# Shaping a nanobody against Rap guanine nucleotide exchange factor 6

Target, a protostome Rap guanine nucleotide exchange factor 6 (possibly a single domain): MARASERHFLHCLKKHIPQRTADDLDIIYAYLRGLEALSSLREPALRAICKNVRYEFHDANDILYCRGEISSCWYILLTGSVFIDGSMFLPRSSFGKRTAGCARRPNECLILEPSEMIVVSL

Starting nanobody: QVQLVESGGGLVQAGGSLRLSCAASGFVSKYLLMGWYRQAPGKQRELVAAIDSDGKTNYADFVEGRFTISRGNAKNTVYLQMNSLSVEDTAVYYCATVARDFGGRLGMYWGQGTQVTVSS

Structure prediction before any mutation:
Amino acid sequence: MARASERHFLHCLKKHIPQRTADDLDIIYAYLRGLEALSSLREPALRAICKNVRYEFHDANDILYCRGEISSCWYILLTGSVFIDGSMFLPRSSFGKRTAGCARRPNECLILEPSEMIVVSL
Amino acid sequence: QVQLVESGGGLVQAGGSLRLSCAASGFVSKYLLMGWYRQAPGKQRELVAAIDSDGKTNYADFVEGRFTISRGNAKNTVYLQMNSLSVEDTAVYYCATVARDFGGRLGMYWGQGTQVTVSS
């Protein structure tokens, strides 16, 4: 069942990163490989992401990041919604990637509803 | 401070239509996002539809093409045309906006809600 597979993925993702086993990494990889936001990555690059990818939850009205903060990660939204630079982002969207030549967030990100996300380190 | 006033709710037969309206007022530089959320008894509030200042729309999956969000000529007004209503659409419908004050800060604001009841 797809819901049970997602629960297993989230369990593995929420583990303390140094405690992820080879089996945990395989489960994370299998899920991430199915995401459009990551579909252009070759297997070695995606497996490297699996080693440090993490889960975050944020409540409504949180500011996920402010304009001018150093951009150290980007996001894939699992549930909820966020608002950035006039645009609303819904589940399965990605956001927060660096633009060329800009190491800092160009806009703040407002959490519109309680939101879960995958966090990809740069 | 922003105030949102909803209207157009009421009782309607299944298969029928309603048009919700919302007008925003307050001391803000502009309204960046306007939308509709709903909350049925015992359930969490959920997005129905949103429209940004460029006119781009987003709809929840359960809408399935039955509802249309639009902005009025005045940029502080939003409408929700709801067609092919079913009992599962029964809820309080809330207007919401994301607006920026003159100090540059974002805020999300809510109306008091309007009841929509769909009878079989």

The target site combines hydrophobic strand residues (F83, M88, L110) with loops carrying N61, E108, L112 and E113. Initially, nanobody L32, L33 and V98 gather around target F83, while nanobody L33, L47 and A50 meet target M88. CDR3 also covers target E108, L110 and L112. Numbering is sequential along each chain and follows no antibody scheme.

All structures and effects here come from computational predictions assessed at the interface, not from measurements. Each design mutates the template, meaning the best sequence so far.

## 1. L32I/L33F/D52E

What happens when CDR1 mutations L32I/L33F accompany D52E in CDR2?

The predicted effect is strongly negative. In the template, both leucines rest against target F83, with L33 also reaching target M88. The mutant cannot be placed reliably on the target, so its contacts cannot reveal which mutation is responsible.

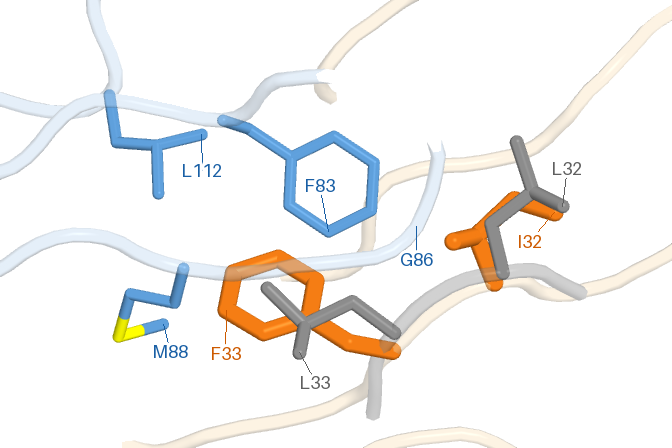
L32I and L33F are shown with old side chains in gray, new ones in orange, and target F83, G86, M88 and L112 in blue. Only one of the repeated predictions is pictured each time, with dashes for its possible hydrogen bonds; the text counts only contacts that most of the models share.

## 2. D52E

How does D52E fare alone?

It is expected to enhance affinity, and this design becomes the template. Aspartate only grazes target G86, whereas glutamate lies against target S87 and hydrogen bonds to the backbone of target M88. Nanobody N58 also gains contact with that methionine. The charge is unchanged, so the extra methylene probably supplies useful reach. This also casts suspicion on the CDR1 pair in design 1.

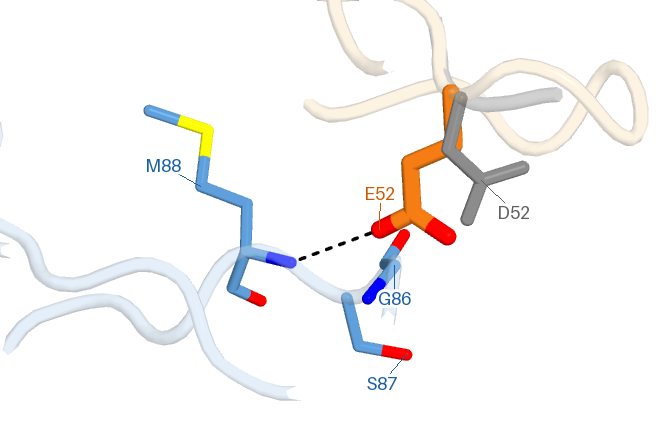
D52E is shown beside target G86, S87 and M88.

## 3. L106S

What does L106S do in CDR3?

The mutation is expected to reduce affinity. Leucine sits against target E108 and L110, which serine hardly reaches. Nanobody R100 also loses its salt bridge to target E108, although framework Y37 gains contact with target E113. Leucine may both cover this patch and help position the salt bridge.

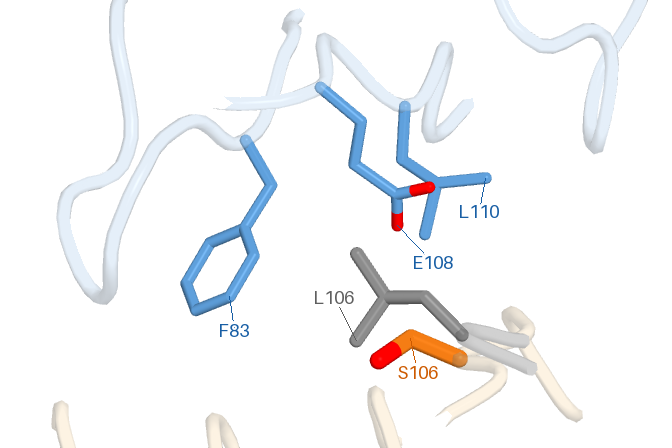
L106S appears with target F83, E108 and L110.

## 4. N58W/L106N/M108S

What follows from combining N58W in CDR2 with L106N/M108S in CDR3?

Together they have a negative predicted effect. Nanobody W58 keeps the contact with target M88, and N106 trades leucine's packing for a hydrogen bond to target E108. Nanobody S108 retains methionine's contacts and adds a hydrogen bond to the target L112 backbone, while framework Y37 bonds to target S81 and E113.

However, the nanobody's R100 salt bridge disappears again. The added hydrogen bonds apparently fail to repay the losses, though no mutation is isolated here.

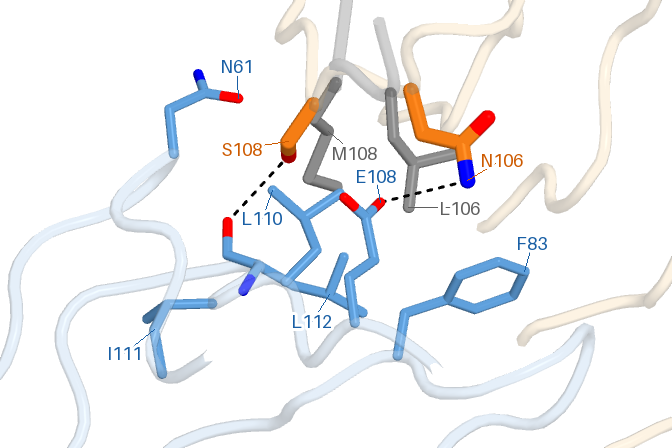
L106N and M108S are drawn near target residues including N61, E108, L110 and L112.

## 5. V98Y/L106H/M108R

How does the template respond to V98Y/L106H/M108R, all in CDR3?

Reduced affinity is expected. Tyrosine preserves valine's contacts with target F83 and L110, but histidine merely brushes target E108. Arginine stays against target L112 without methionine's backbone hydrogen bond to target N61. Nanobody L33 and Y37 gain contacts, yet R100 loses its salt bridge. That loss accompanies serine, asparagine and histidine at nanobody position 106, suggesting that leucine supports the bridge.

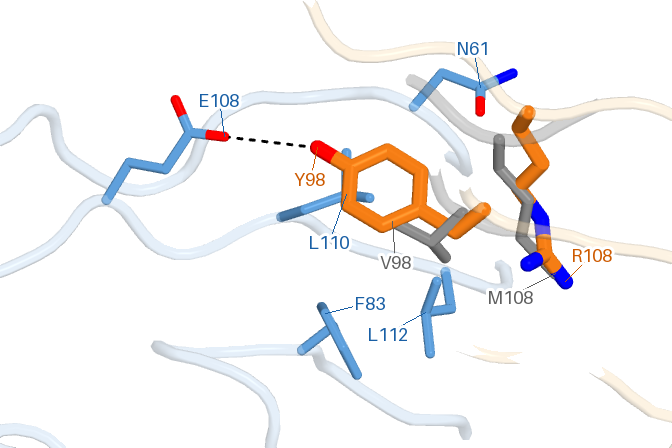
V98Y and M108R are shown with target N61, F83, E108, L110 and L112.

## 6. Y31R/F102L/M108I

What is the effect of Y31R in CDR1 together with F102L/M108I in CDR3?

The predicted effect is positive, and all three enter the template. Nanobody positions 31 and 102 have no persistent target contact before or after. Isoleucine keeps the backbone hydrogen bond to target N61 and the packing against target L112, while framework Y37 and Q44 settle against target E113 and P114, respectively. The branched side chain may seat this edge better, but the credit belongs to the set.

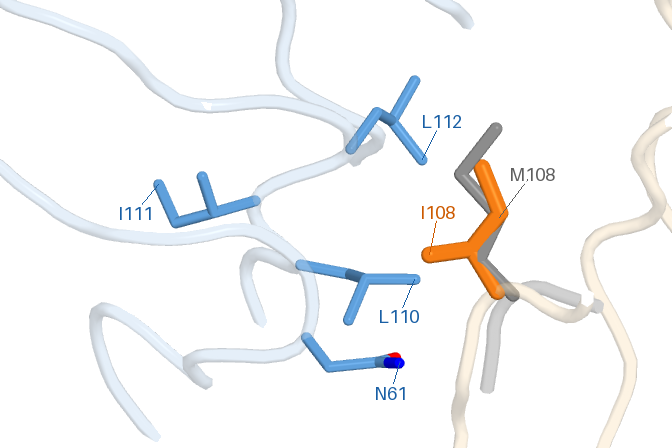
M108I is pictured among target N61, L110, I111 and L112.

## 7. I108R

What if the same CDR3 position now takes I108R alone?

This is expected to reduce affinity. Arginine still contacts target L112, hydrogen bonds to its backbone and forms a salt bridge with target E113. But the backbone bond to target N61 goes, as does the packing of nanobody L32, Y37 and Q44. Accommodating an attractive charge pair seems to cost more across the interface than it returns.

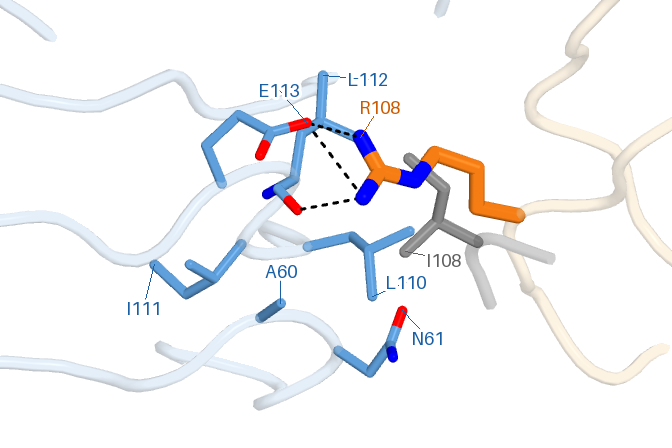
I108R is shown near target residues including N61, L112 and E113.

## 8. E52Y/G107I

Where does E52Y in CDR2, paired with G107I in CDR3, lead?

The pair has a negative predicted effect. Tyrosine keeps the hydrogen bond to the target M88 backbone but lies against target G86 instead of S87. Nanobody A50 and N58 lose target M88, and Q44 loses target P114, although nanobody L47 and L106 gain contacts. Isoleucine, like glycine, only skims target N61 and L110. The ring may disturb nearby packing, or losing glycine may strain CDR3.

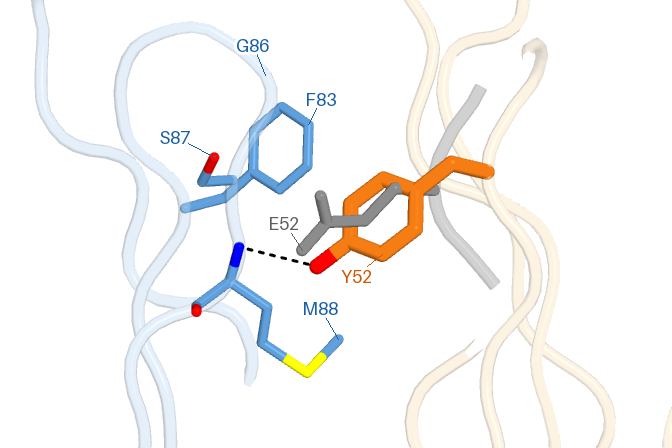
E52Y appears alongside target F83, G86, S87 and M88.

## 9. E52D/N58S/I108R

What results when CDR2 mutations E52D/N58S join I108R?

A large reduction in affinity is expected. Aspartate touches target S87 but loses the bond to the target M88 backbone, and serine scarcely reaches that methionine. Arginine repeats its exchange from design 7. The nanobody shifts, gaining polar contacts with target D85 and G86 while its L32, Q44 and L47 lose packing. Weakening the CDR2 contacts probably compounds the cost of arginine.

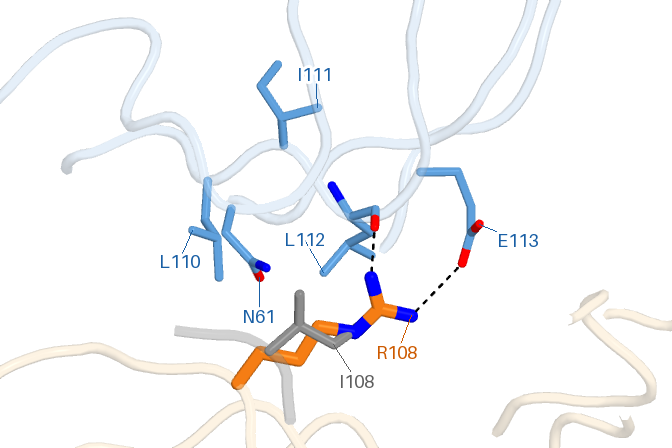
I108R is drawn with target N61, L110, I111, L112 and E113.

## 10. T57I

How does T57I in CDR2 compare with the template?

Its predicted effect is essentially neutral, and the template keeps threonine. Neither side chain steadily engages the target, which plausibly explains why replacing a hydroxyl with more hydrocarbon matters little.

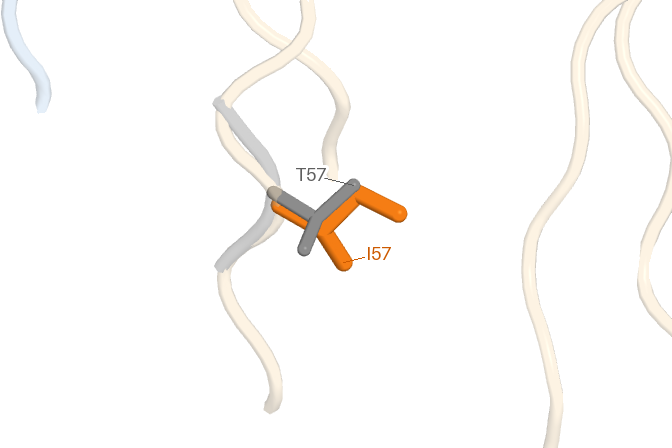
T57I is shown with no target residue close enough to draw.

## 11. R31I/A99L

What comes of R31I in CDR1 plus A99L in CDR3?

The combination is expected to enhance affinity and becomes the template. Neither position makes lasting contact with the target in either form, so contacts do not explain the gain. An indirect influence on loop shape is possible.

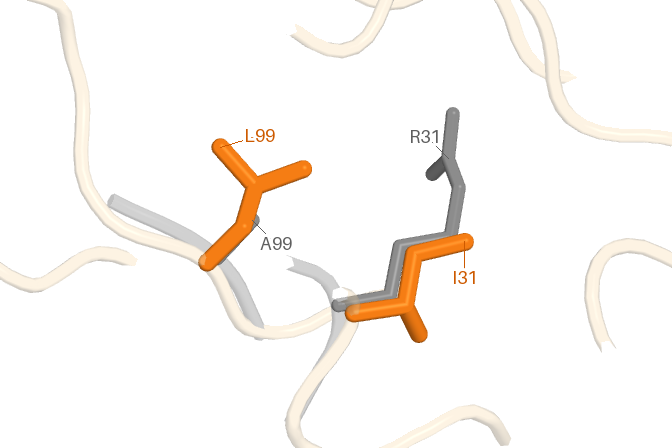
R31I and A99L are shown without target residues, none being near enough.

## 12. L32W

What does the CDR1 mutation L32W change?

Predicted affinity stays about the same, so leucine remains. Both residues lean on target F83. There appears to be room for a larger hydrophobic side chain, but the indole ring finds no additional partner.

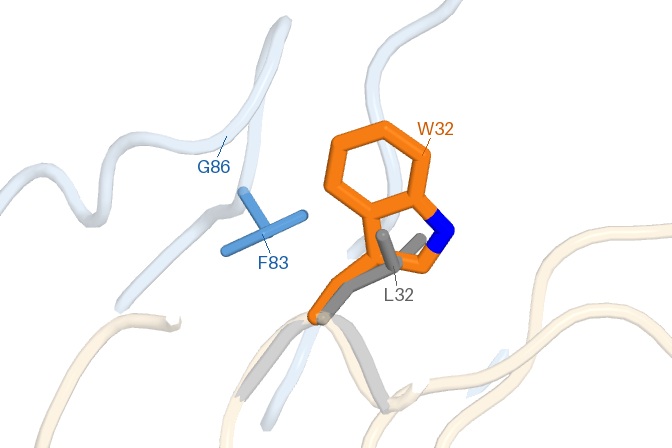
L32W is pictured beside target F83 and G86.

## 13. E52D/R100L/G107E

How does E52D in CDR2 combine with R100L/G107E in CDR3?

The predicted effect is large and negative. Aspartate gives up target S87 and the M88 backbone bond, while leucine cannot replace arginine's salt bridge to target E108. Nanobody E107 makes only glancing contact, and L106 gains packing against target F83 and a backbone bond to target E108. Losing polar anchors in both loops is a likely cause, although their individual costs are unresolved.

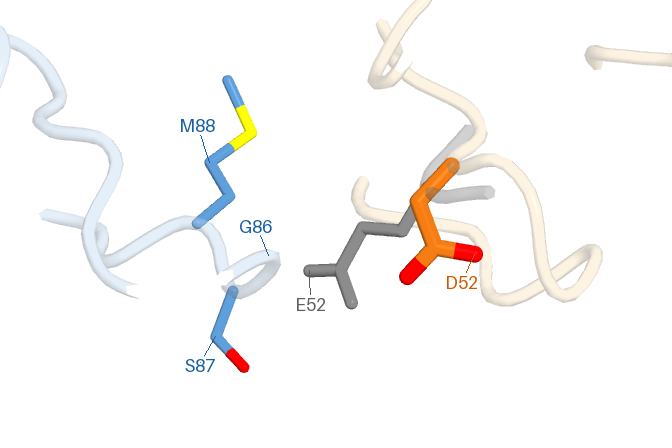
E52D is shown next to target G86, S87 and M88.

## 14. N58V

What happens with N58V alone in CDR2?

Little change in affinity is expected, and the template stands. Valine maintains asparagine's contact with target M88 and adds target L90. An extra hydrophobic contact evidently need not produce a net gain.

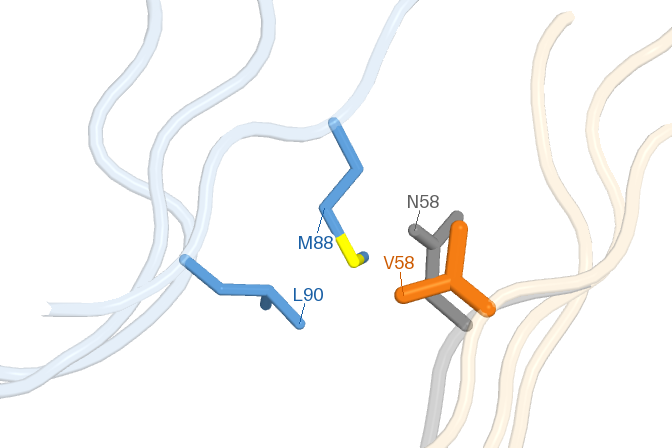
N58V appears with target M88 and L90.

## 15. I108Y

How does I108Y in CDR3 fare?

Tyrosine is expected to reduce affinity. It preserves isoleucine's contacts with target N61 and L112, but the framework suffers. Nanobody Y37 loses its hydrogen bond to target S81, Q44 leaves target P114, and L47 loses its backbone bond to target E113. The bulky ring may keep the framework from seating closely.

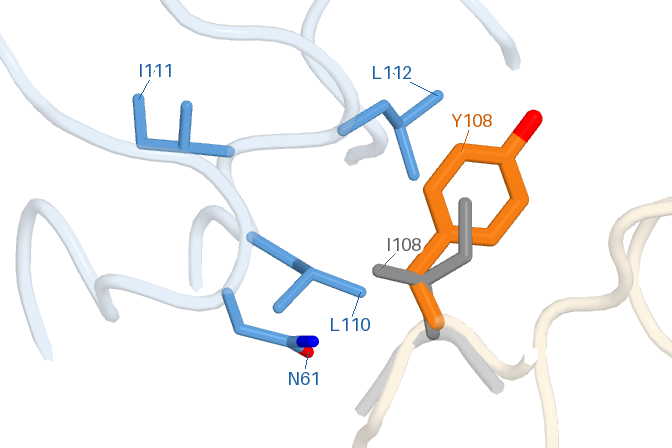
I108Y is drawn among target N61, L110, I111 and L112.

## What the target wants from a binder

Design 11 is the best overall, carrying Y31I/D52E/A99L/F102L/M108I relative to the start. Its interface is confidently modelled, and these mutations together are expected to enhance affinity greatly.

Final nanobody: QVQLVESGGGLVQAGGSLRLSCAASGFVSKILLMGWYRQAPGKQRELVAAIESDGKTNYADFVEGRFTISRGNAKNTVYLQMNSLSVEDTAVYYCATVLRDLGGRLGIYWGQGTQVTVSS

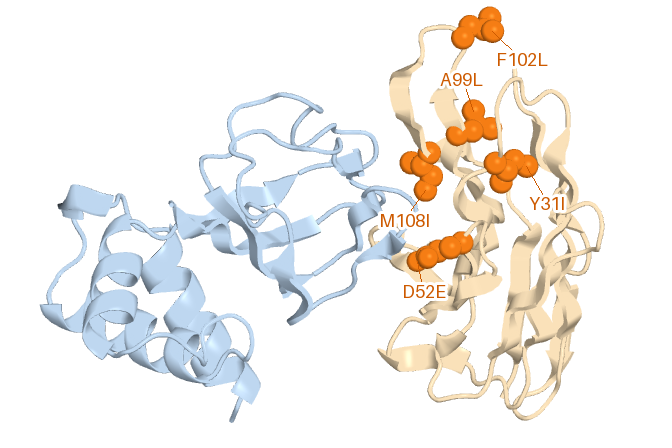
The final complex shows the target in pale blue and the nanobody in pale orange, with side chains that differ from the start as orange spheres.

The predictions favor hydrophobic coverage of target F83, M88, L110 and L112, supplied by nanobody L32, L33, L47, A50, V98, L106 and I108. Around this core, they favor glutamate at nanobody position 52, long enough to reach the target M88 backbone. They also favor keeping nanobody R100 paired with target E108, apparently supported by nanobody L106. At nanobody position 108, isoleucine outperforms arginine and tyrosine, probably because it lets framework Y37 and Q44 stay engaged near target S81, E113 and P114.

Nanobody L32W, T57I and N58V are tolerated without predicted benefit. Its I31, L99 and L102 arrive in favorable combinations but have no clear interface role. The predictions argue against shortening nanobody E52, making position 106 polar, placing arginine or tyrosine at 108, and probably the L32I/L33F pair. Throughout, they disfavor new hydrogen bonds or salt bridges that come at the expense of existing packing.